Designing a minibinder against hydroxyacylglutathione hydrolase

The target is hydroxyacylglutathione hydrolase from Histophilus somni.

Target sequence: MLIPIPALNDNYIWVYKRENLSVIVIDIPEIAALSQFIQAQNLVIGALLITHNHRDHIGALAEFKQFYPHVHIYGPAECADQGVTQVIDAGRLIIDEYHIDVLPTGGHTAQHLSFLVDGHLFCGDTLFSAGCGRVFTGDYSQMFTSLQLLKSLPDETIVCPAHEYTLGNLAFALTTGKNKSAVQKQLEKVKKLRAENNPSLPTTLALEKQINPFLQVEGLEEFIELRKAKDMF

Starting binder sequence: SRARRFFESLSEEERDELHRLLFRALQEAVREFDKSGGEEKKRYERLIETLIKLIAILIRVMAQ

Backbone model:
């Protein structure tokens, strides 16, 4: 099971489970839609994973702890004062039978983490469909390295970004001139999905390599130029 | 590849430790890249690429 639960204006709470296992939840902007979904489906939450410390990813941490007081909350050190129960860094995380790769994907925030489990990449605000996060740290080398690390994963990797930014990102991607036919085809598909209020996510790394200009840059200098162009778009 | 077979030969504990150390090495290589210029900067760029490849191979081995 893989479900993007809409939250706030454009956030997703990702809910993932393997058959016969507990649910992994990624980020917690709000509690109500999550708790309703969990109750309606008669699910058990095994863990909450936090990608970074921005308010729209941690906003309901206190409420989550009240609703689910026995569930461990894993997050980066930048979230230590926000109510995570387990501070983690890059490496392996084992929760029940889940084997999770915790990837250091800083740049948007200094200690942003992405989570890879069962071929599913929960990449928060580092990688979007047809885009990437803003570099609020100013550390473009870190962000570029983070994106290159994610690009190195298998092509079949299912990509689960935290925001519904795909339409705006595709509009920008068209201005770059790279793979214009593929970008335009995807834009037409996503327009139909969004007109029906359907998610544009998840995506795949294979597709993103064809439509995402931030995965197509040839080096750090081009990345910096492209990210600054997107910021002014 | 030889790197893949070597990683497969390690214990689970050894792979977990190597995984953690490779990420730390990657982060340090990026810091050194930022401090450097000229040919040294290109050397760190190649090192970063190599570390990413090793991490990707190790992740695939650990997923089996």
């Amino acid at each position: 099971m893989l479900i993007p639960i809409p939250a706030l204006n454009d956030n997703y709470i990702w809910v993932y489970k393997r058959e016969n296992l507990s649910v992994i939840v990624i980020d917690i902007p709000e509690i109500a839609a999550l708790s309703q979904f969990i109750q309606a489906q008669n699910l058990v939450i095994g863990a909450l994973l936090i990608t970074h410390n921005h308010r729209d990813h941690i906003g309901a941490l206190a409420e989550f702890k009240q609703f689910y007081p026995h569930v461990h909350i894993y997050g980066p050190a930048e979230c230590a004062d926000q109510g995570v129960t387990q501070v983690i860094d890059a490496g392996r995380l084992i929760i029940d039978e889940y084997h999770i790769d915790v990837l250091p994907t800083g740049g948007h925030t200094a200690q942003h983490l992405s989570f890879l489990v069962d071929g599913h990449l929960f990449c928060g605000d580092t990688l979007f469909s047809a885009g990437c996060g803003r570099v609020f740290t100013g550390d473009y080398s870190q962000m570029f390295t983070s994106l290159q690390l994610l690009k190195s994963l298998p092509d079949e990797t299912i990509v689960c970004p935290a925001h519904e930014y795909t339409l705006g990102n595709l509009a920008f991607a068209l201005t770059t001139g790279k793979n214009k036919s593929a970008v335009q085809k995807q834009l037409e598909k996503v327009k139909k999905l969004r007109a029906e209020n359907n998610p544009s996510l998840p995506t795949t790394l294979a597709l993103e390599k064809q439509i995402n200009p931030f995965l197509q840059v040839e080096g750090l200098e081009e990345f910096i130029e492209l990210r600054k162009a997107k910021d002014m778009f | 590849s030889r790197a893949r077979r070597f990683f497969e030969s390690l214990s689970e504990e050894e792979r977990d430790e190597l995984h953690r150390l490779l990420f730390r090495a990657l982060q340090e290589a990026v810091r050194e890249f930022d401090k450097s210029g000229g040919e040294e900067k290109k050397r760190y760029e190649r090192l970063i690429e190599t570390l990413i490849k090793l991490i990707a191979i190790l992740i695939r081995v650990m997923a089996q």

Every structure and binding effect here is a computer prediction rather than a measurement.

What happens when p.Ile55Met, p.Arg60Tyr and p.Met62Gln enter helix 3 of the binder together? The modelled interface deteriorates sharply relative to the parent, meaning the best design so far, which stays in place until a candidate improves on it. In the parent, Ile55 rests against target Leu149, Arg60 hydrogen-bonds to the backbone of target Ser152 and touches Pro154, and Met62 lies against target Arg92. The candidate cannot be placed reliably on the target, and no single substitution can be blamed.

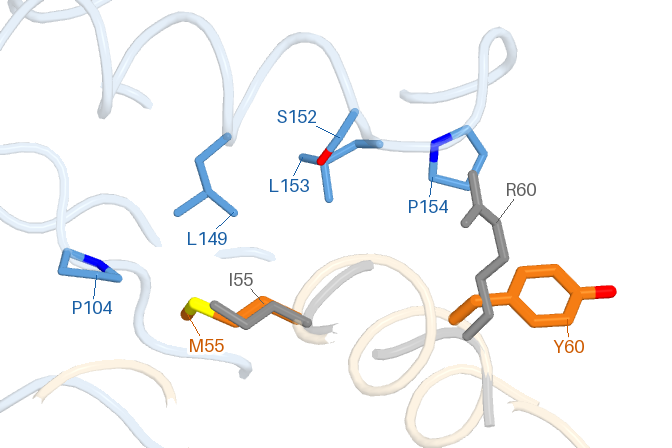
Binder substitutions p.Ile55Met and p.Arg60Tyr, with old side chains in gray, new ones in orange, and target residues including Leu149, Ser152 and Pro154 in blue. Here and below, any dashes link polar atoms that lie close in one sampled model; the text goes by what most predictions agree on, which may be fewer bonds.

How does p.Ile52Leu, also in helix 3, fare? It is expected to reduce affinity greatly. Leucine meets target Gln148 and Leu149 just as isoleucine does, but binder Ile55 loses touch with target Leu149, while binder Gln27 reaches target Pro104. Moving the side chain's branch point may disturb nearby packing, though these shifts hardly explain so large an effect.

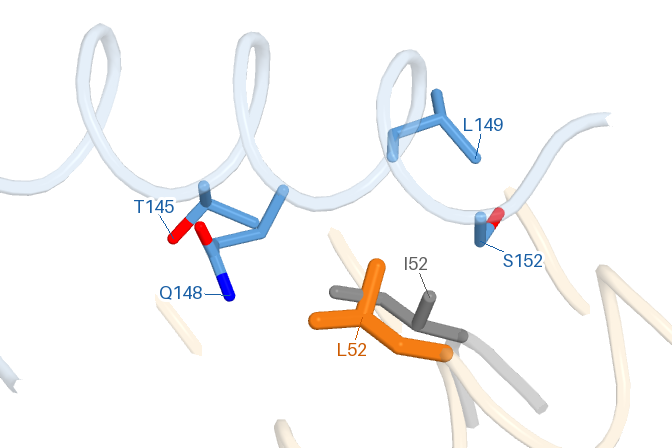
Binder substitution p.Ile52Leu with target Thr145, Gln148, Leu149 and Ser152.

What comes of combining p.Phe23Val in helix 2 with p.Ile52Asp and p.Met62Tyr in helix 3? The modelled interface deteriorates severely. The parent's Phe23 spans target Ala90, Leu103, Pro104 and Leu149, whereas the candidate has no trustworthy placement. Valine offers less surface, and aspartate would bring a charge beside target Leu149, but their effects cannot be separated from each other or from the tyrosine's.

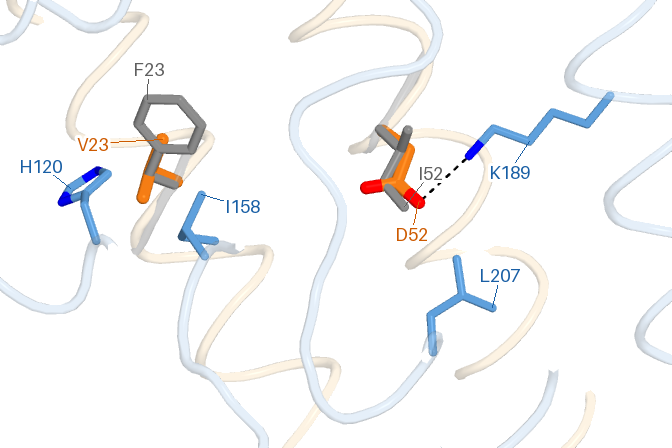
Binder substitutions p.Phe23Val and p.Ile52Asp, with the parent overlaid on the candidate's pose and target His120, Ile158, Lys189 and Leu207 drawn.

What does p.Ile52Val do? Predicted affinity falls steeply. Valine keeps isoleucine's branching but is a carbon shorter, and it only grazes target Gln148, Leu149 and Ser152. Binder Asp16 also loses contact with target Arg92. Taken with the leucine result, this suggests that both reach and shape matter here.

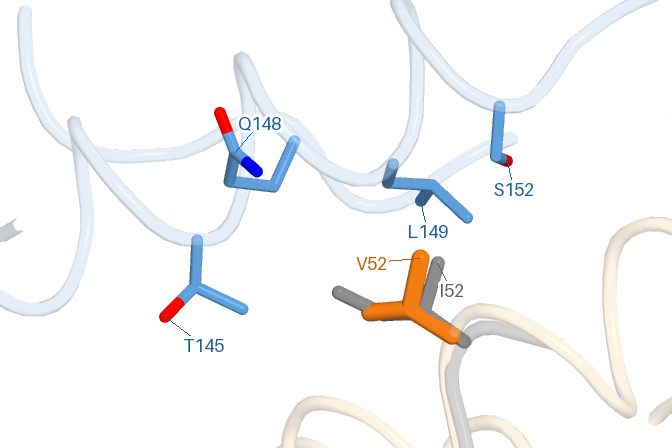
Binder substitution p.Ile52Val beside target Thr145, Gln148, Leu149 and Ser152.

And p.Ile52Lys? It too is expected to reduce affinity by a wide margin. The parent's fit against target Gln148 and Leu149 gives way to an uncertain binding arrangement. A flexible, charged side chain is probably a poor partner for the nonpolar leucine.

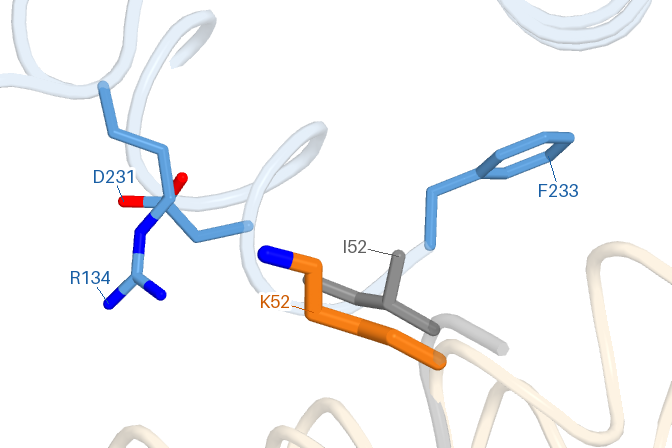
Binder substitution p.Ile52Lys, with the parent overlaid on the candidate's pose and target Arg134, Asp231 and Phe233 drawn.

How does the binder respond to p.Leu26Asn in helix 2? Its modelled interface deteriorates drastically. Leu26 sits against target Thr145 in the parent, while the candidate's position is too uncertain to assign contacts. Asparagine is polar and costly to remove from water, so the loss of a hydrophobic contact is a plausible cause.

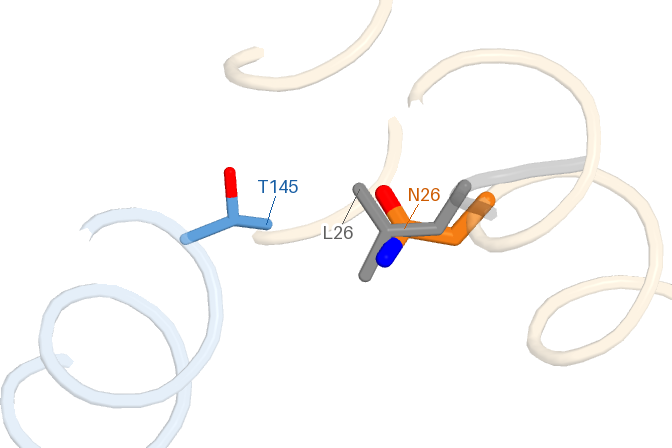
Binder substitution p.Leu26Asn with target Thr145.

What is the effect of p.Ile59Leu in helix 3? Expected affinity is about the same, so the parent stays. Isoleucine touches target Asp101 and Leu153, and leucine touches Asp101 and Leu103. Among other shifts, binder Glu12 gains a salt bridge to target Arg92, while binder Asp16 and Arg60 lose contact with target Arg92 and Pro154, respectively. The gains and losses may cancel.

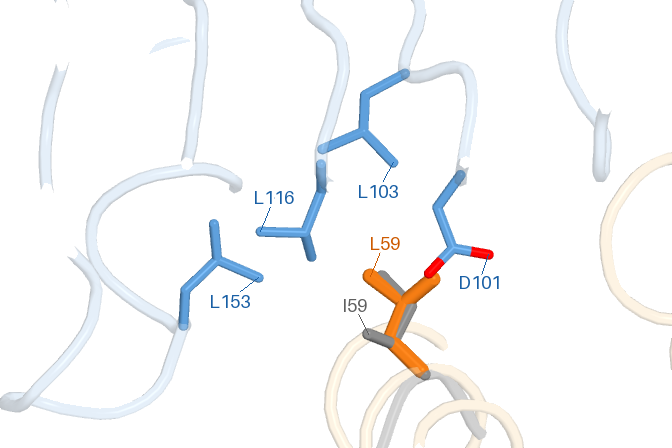
Binder substitution p.Ile59Leu among target Asp101, Leu103, Leu116 and Leu153.

What about p.Arg20Trp in helix 2? The modelled interface holds roughly level, and the substitution is not kept. Both side chains merely brush target Ala90, suggesting a peripheral position. Binder Asp16 again loses its contact with target Arg92, so that loss need not be costly in itself.

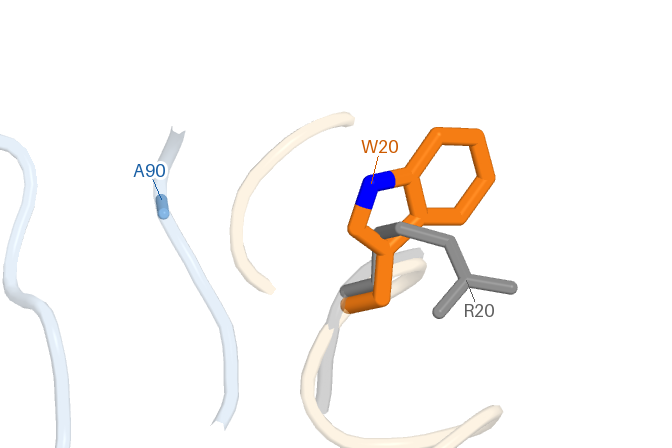
Binder substitution p.Arg20Trp near target Ala90.

Where does p.Asp34Tyr, further along helix 2, lead? It is expected to reduce affinity substantially. Asp34 sits near the like charge of target Asp139 but hydrogen-bonds to Ser141, whereas tyrosine only skims both. Among the binder's other contacts, Phe23 loses target Leu149 and Val30 loses target Ser141, although Arg60 gains a salt bridge to target Glu156. The lost hydrogen bond and packing appear to outweigh any relief from repulsion.

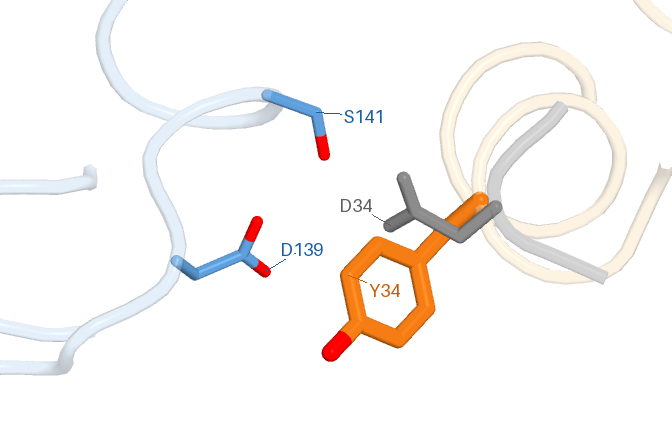
Binder substitution p.Asp34Tyr with target Asp139 and Ser141.

How do p.Asp34Arg, p.Ile52Gln and p.Arg60Phe behave together? The modelled interface deteriorates greatly, and no dependable bound arrangement emerges. Arginine could in principle attract target Asp139, but the candidate replaces side chains that hydrogen-bond to target Ser141 and Ser152 and puts a polar group where isoleucine meets Leu149. Position 52 is a suspect, given the earlier results, though it is not isolated here.

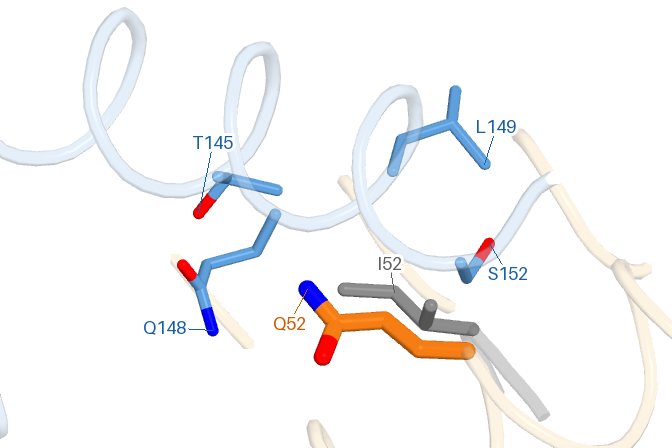
Binder substitution p.Ile52Gln with target Thr145, Gln148, Leu149 and Ser152.

What follows from p.His19Phe, p.Phe23Gln and p.Val30Gln, all in helix 2? The modelled interface improves, and this candidate becomes the parent. His19 touches target Gly91 and hydrogen-bonds to Asp101; Phe19 gives up that bond but lies across Gly91, Arg92, Asp101 and Leu103. Gln23 retains target Ala90 and Pro104, loses Leu103 and Leu149, and hydrogen-bonds to the backbone of Val102.

Where Val30 touches target Ser141 and Thr145, Gln30 hydrogen-bonds to Ser141 and lies against it and Gln142. Binder Gln27 also reaches target Pro104. Broader aromatic packing at 19 and a polar partner for Ser141 may both help, but the credit belongs to the combination.

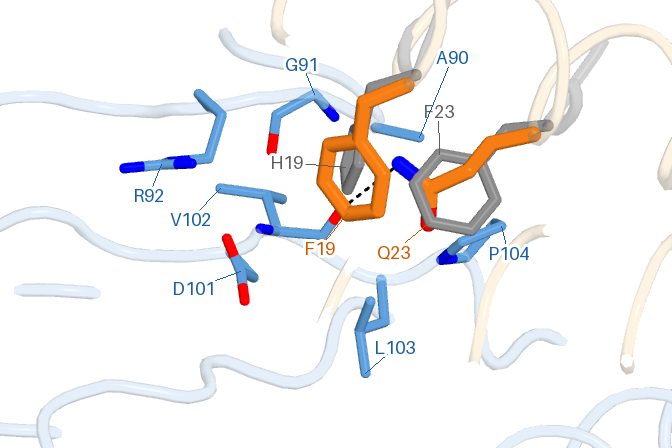
Binder substitutions p.Phe23Gln and p.His19Phe with target Ala90 to Arg92 and Asp101 to Pro104.

What does p.Glu32Gln in helix 2 do to this parent? Predicted affinity is essentially unchanged, and Glu32 stays. Neither side chain makes lasting contact with the target, which probably explains why the charge matters little. Elsewhere, binder Glu12 gains a hydrogen bond to target His99, and binder Gln30 loses its packing against target Ser141.

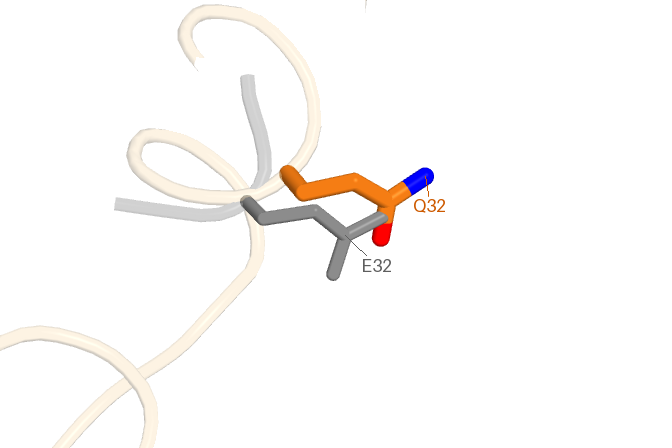
Binder substitution p.Glu32Gln, with no target residue near enough to draw.

How does p.Gln27Met in the same helix turn out? It is expected to enhance affinity and is carried forward. Both side chains lean on target Pro104, and no other contact changes. Methionine's nonpolar thioether may suit the proline ring better than an amide does, although the contacts alone do not explain the gain.

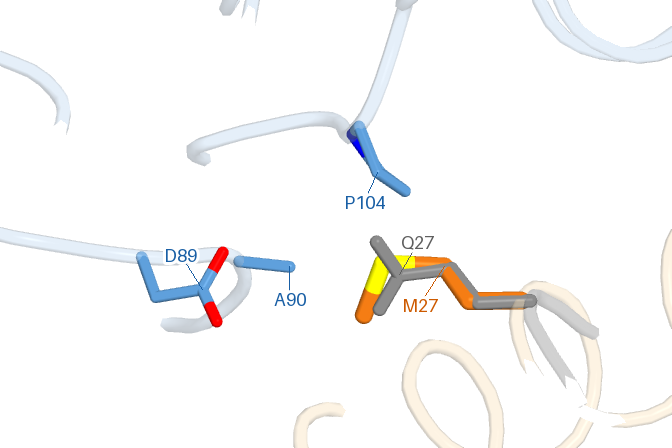
Binder substitution p.Gln27Met with target Asp89, Ala90 and Pro104.

What results from p.Ile59Trp in helix 3? The modelled interface deteriorates sharply, so Ile59 remains. In this parent it touches target Leu153; tryptophan also reaches Asp101, Leu116 and Pro154 and hydrogen-bonds to Asp101. However, binder Phe19, Gln30 and Arg60 lose their packing against target Leu103, Thr145 and Pro154, respectively. Since leucine is tolerated here in the starting design, the bulky ring may be gaining its contacts at the expense of the wider fit.

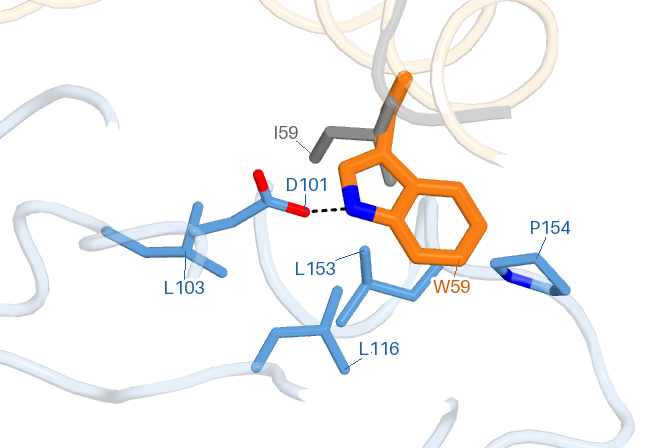
Binder substitution p.Ile59Trp among target Asp101, Leu103, Leu116, Leu153 and Pro154.

What happens with p.Gln23Leu in helix 2? The modelled interface improves slightly, making this candidate the parent. Leucine keeps the contacts with target Ala90 and Pro104 while giving up the hydrogen bond to the backbone of Val102. That bond may barely repay the cost of taking an amide out of water, leaving a small advantage to a nonpolar side chain.

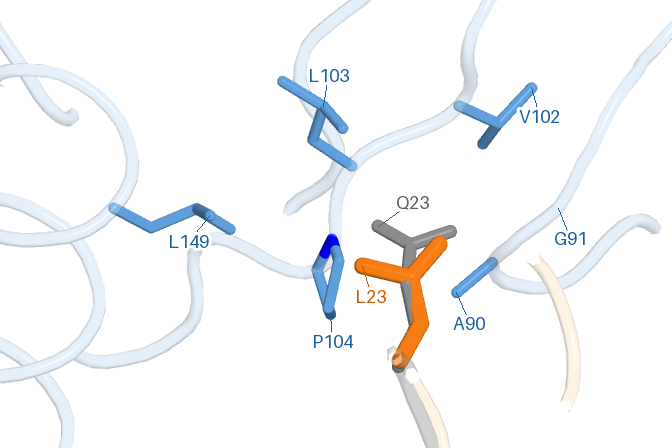
Binder substitution p.Gln23Leu with target residues including Ala90, Val102 and Pro104.

How does p.Met62Glu in helix 3 compare? Expected affinity scarcely moves, and Met62 is retained. Glutamate still lies against target Arg92 and adds a salt bridge to it, while binder Ile59 gains contact with target Leu116. Water competes well for charged groups, which may be why the pairing brings no clear benefit.

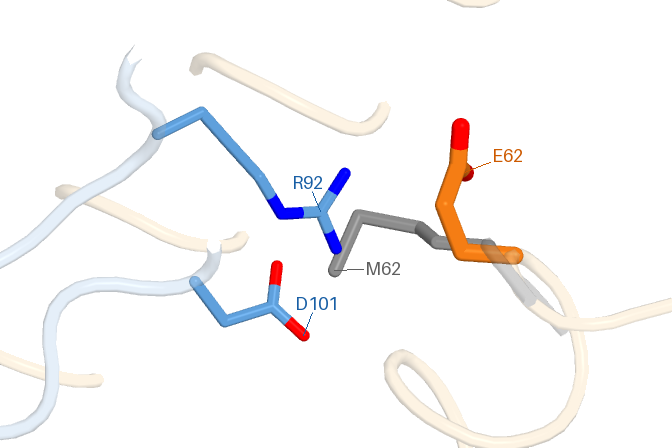
Binder substitution p.Met62Glu with target Arg92 and Asp101.

What does p.Arg20Leu bring to helix 2? The modelled interface is about as good as before, so the parent stands. Arginine grazes target Ala90, and leucine only grazes Ala90 and Gly91. Small changes elsewhere include a hydrogen bond gained between binder Gln30 and target Thr145 and a contact lost between binder Leu26 and target Leu149. As with tryptophan, position 20 seems to contribute little.

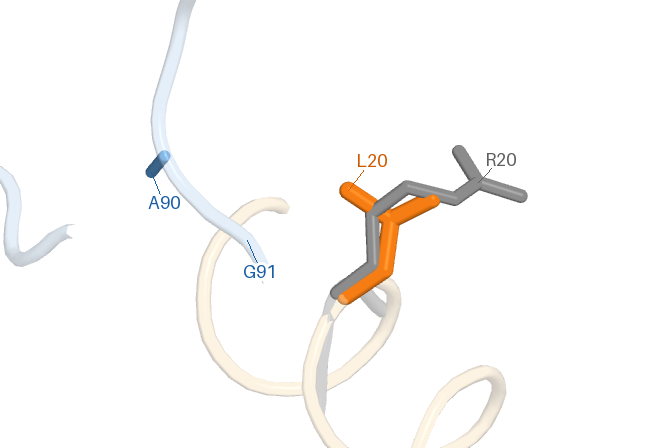
Binder substitution p.Arg20Leu near target Ala90 and Gly91.

What is the outcome of p.Gln30His in helix 2? It is expected to reduce affinity and is not adopted. Histidine keeps the hydrogen bond to target Ser141 and adds others to Asp139 and the backbone of Gln142, but lacks glutamine's contact with Thr145. Binder Glu12 also loses its bond to target His99, and binder Leu26 parts from target Leu149. The rigid ring may satisfy local partners while fitting the whole site less well.

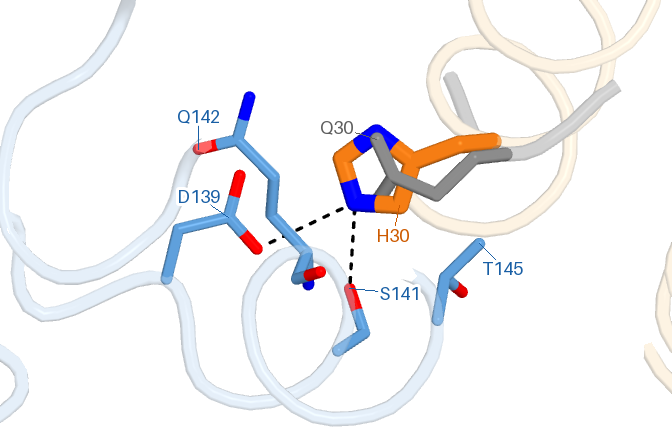
Binder substitution p.Gln30His with target Asp139, Ser141, Gln142 and Thr145.

The best design overall carries p.His19Phe, p.Phe23Leu, p.Gln27Met and p.Val30Gln relative to the start. Its modelled interface is greatly improved and is predicted with confidence.

Final binder sequence: SRARRFFESLSEEERDELFRLLLRALMEAQREFDKSGGEEKKRYERLIETLIKLIAILIRVMAQ

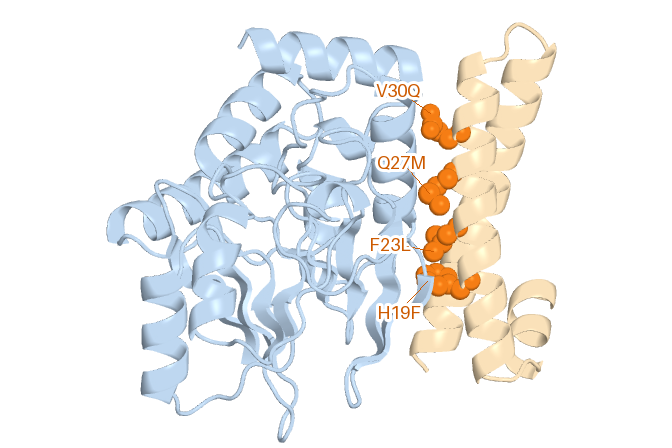
The whole final complex, with the target in pale blue, the binder in pale orange, and side chains that differ from the start as orange spheres.

For this target, the predictions favor a largely nonpolar face on binder helix 2: Phe19 across target Gly91, Arg92, Asp101 and Leu103, Leu23 and Met27 against target Pro104, and Leu26 against target Thr145 and Leu149. Further along, they favor polar partners for target Ser141, supplied by binder Gln30 and Asp34. The gains with Met27 and, slightly, Leu23 are each isolated against glutamine, whereas Phe19 and Gln30 arrive within a combination.

On helix 3, the predictions strongly favor isoleucine at 52, against target Gln148 and Leu149, and a medium-sized aliphatic side chain at 59. Binder Ile55 and Ala56 extend this face, while Glu12, Asp16 and Phe33 on helix 2 meet target His99, Arg92 and Leu220, respectively, though none of these is tested alone. Binder positions 20, 32 and 62 tolerate the single substitutions tried. The changes to avoid are reshaping or charging position 52, putting a small polar residue at 26, and introducing rings at 30, 34 or 59, since extra local contacts do not guarantee a better modelled interface.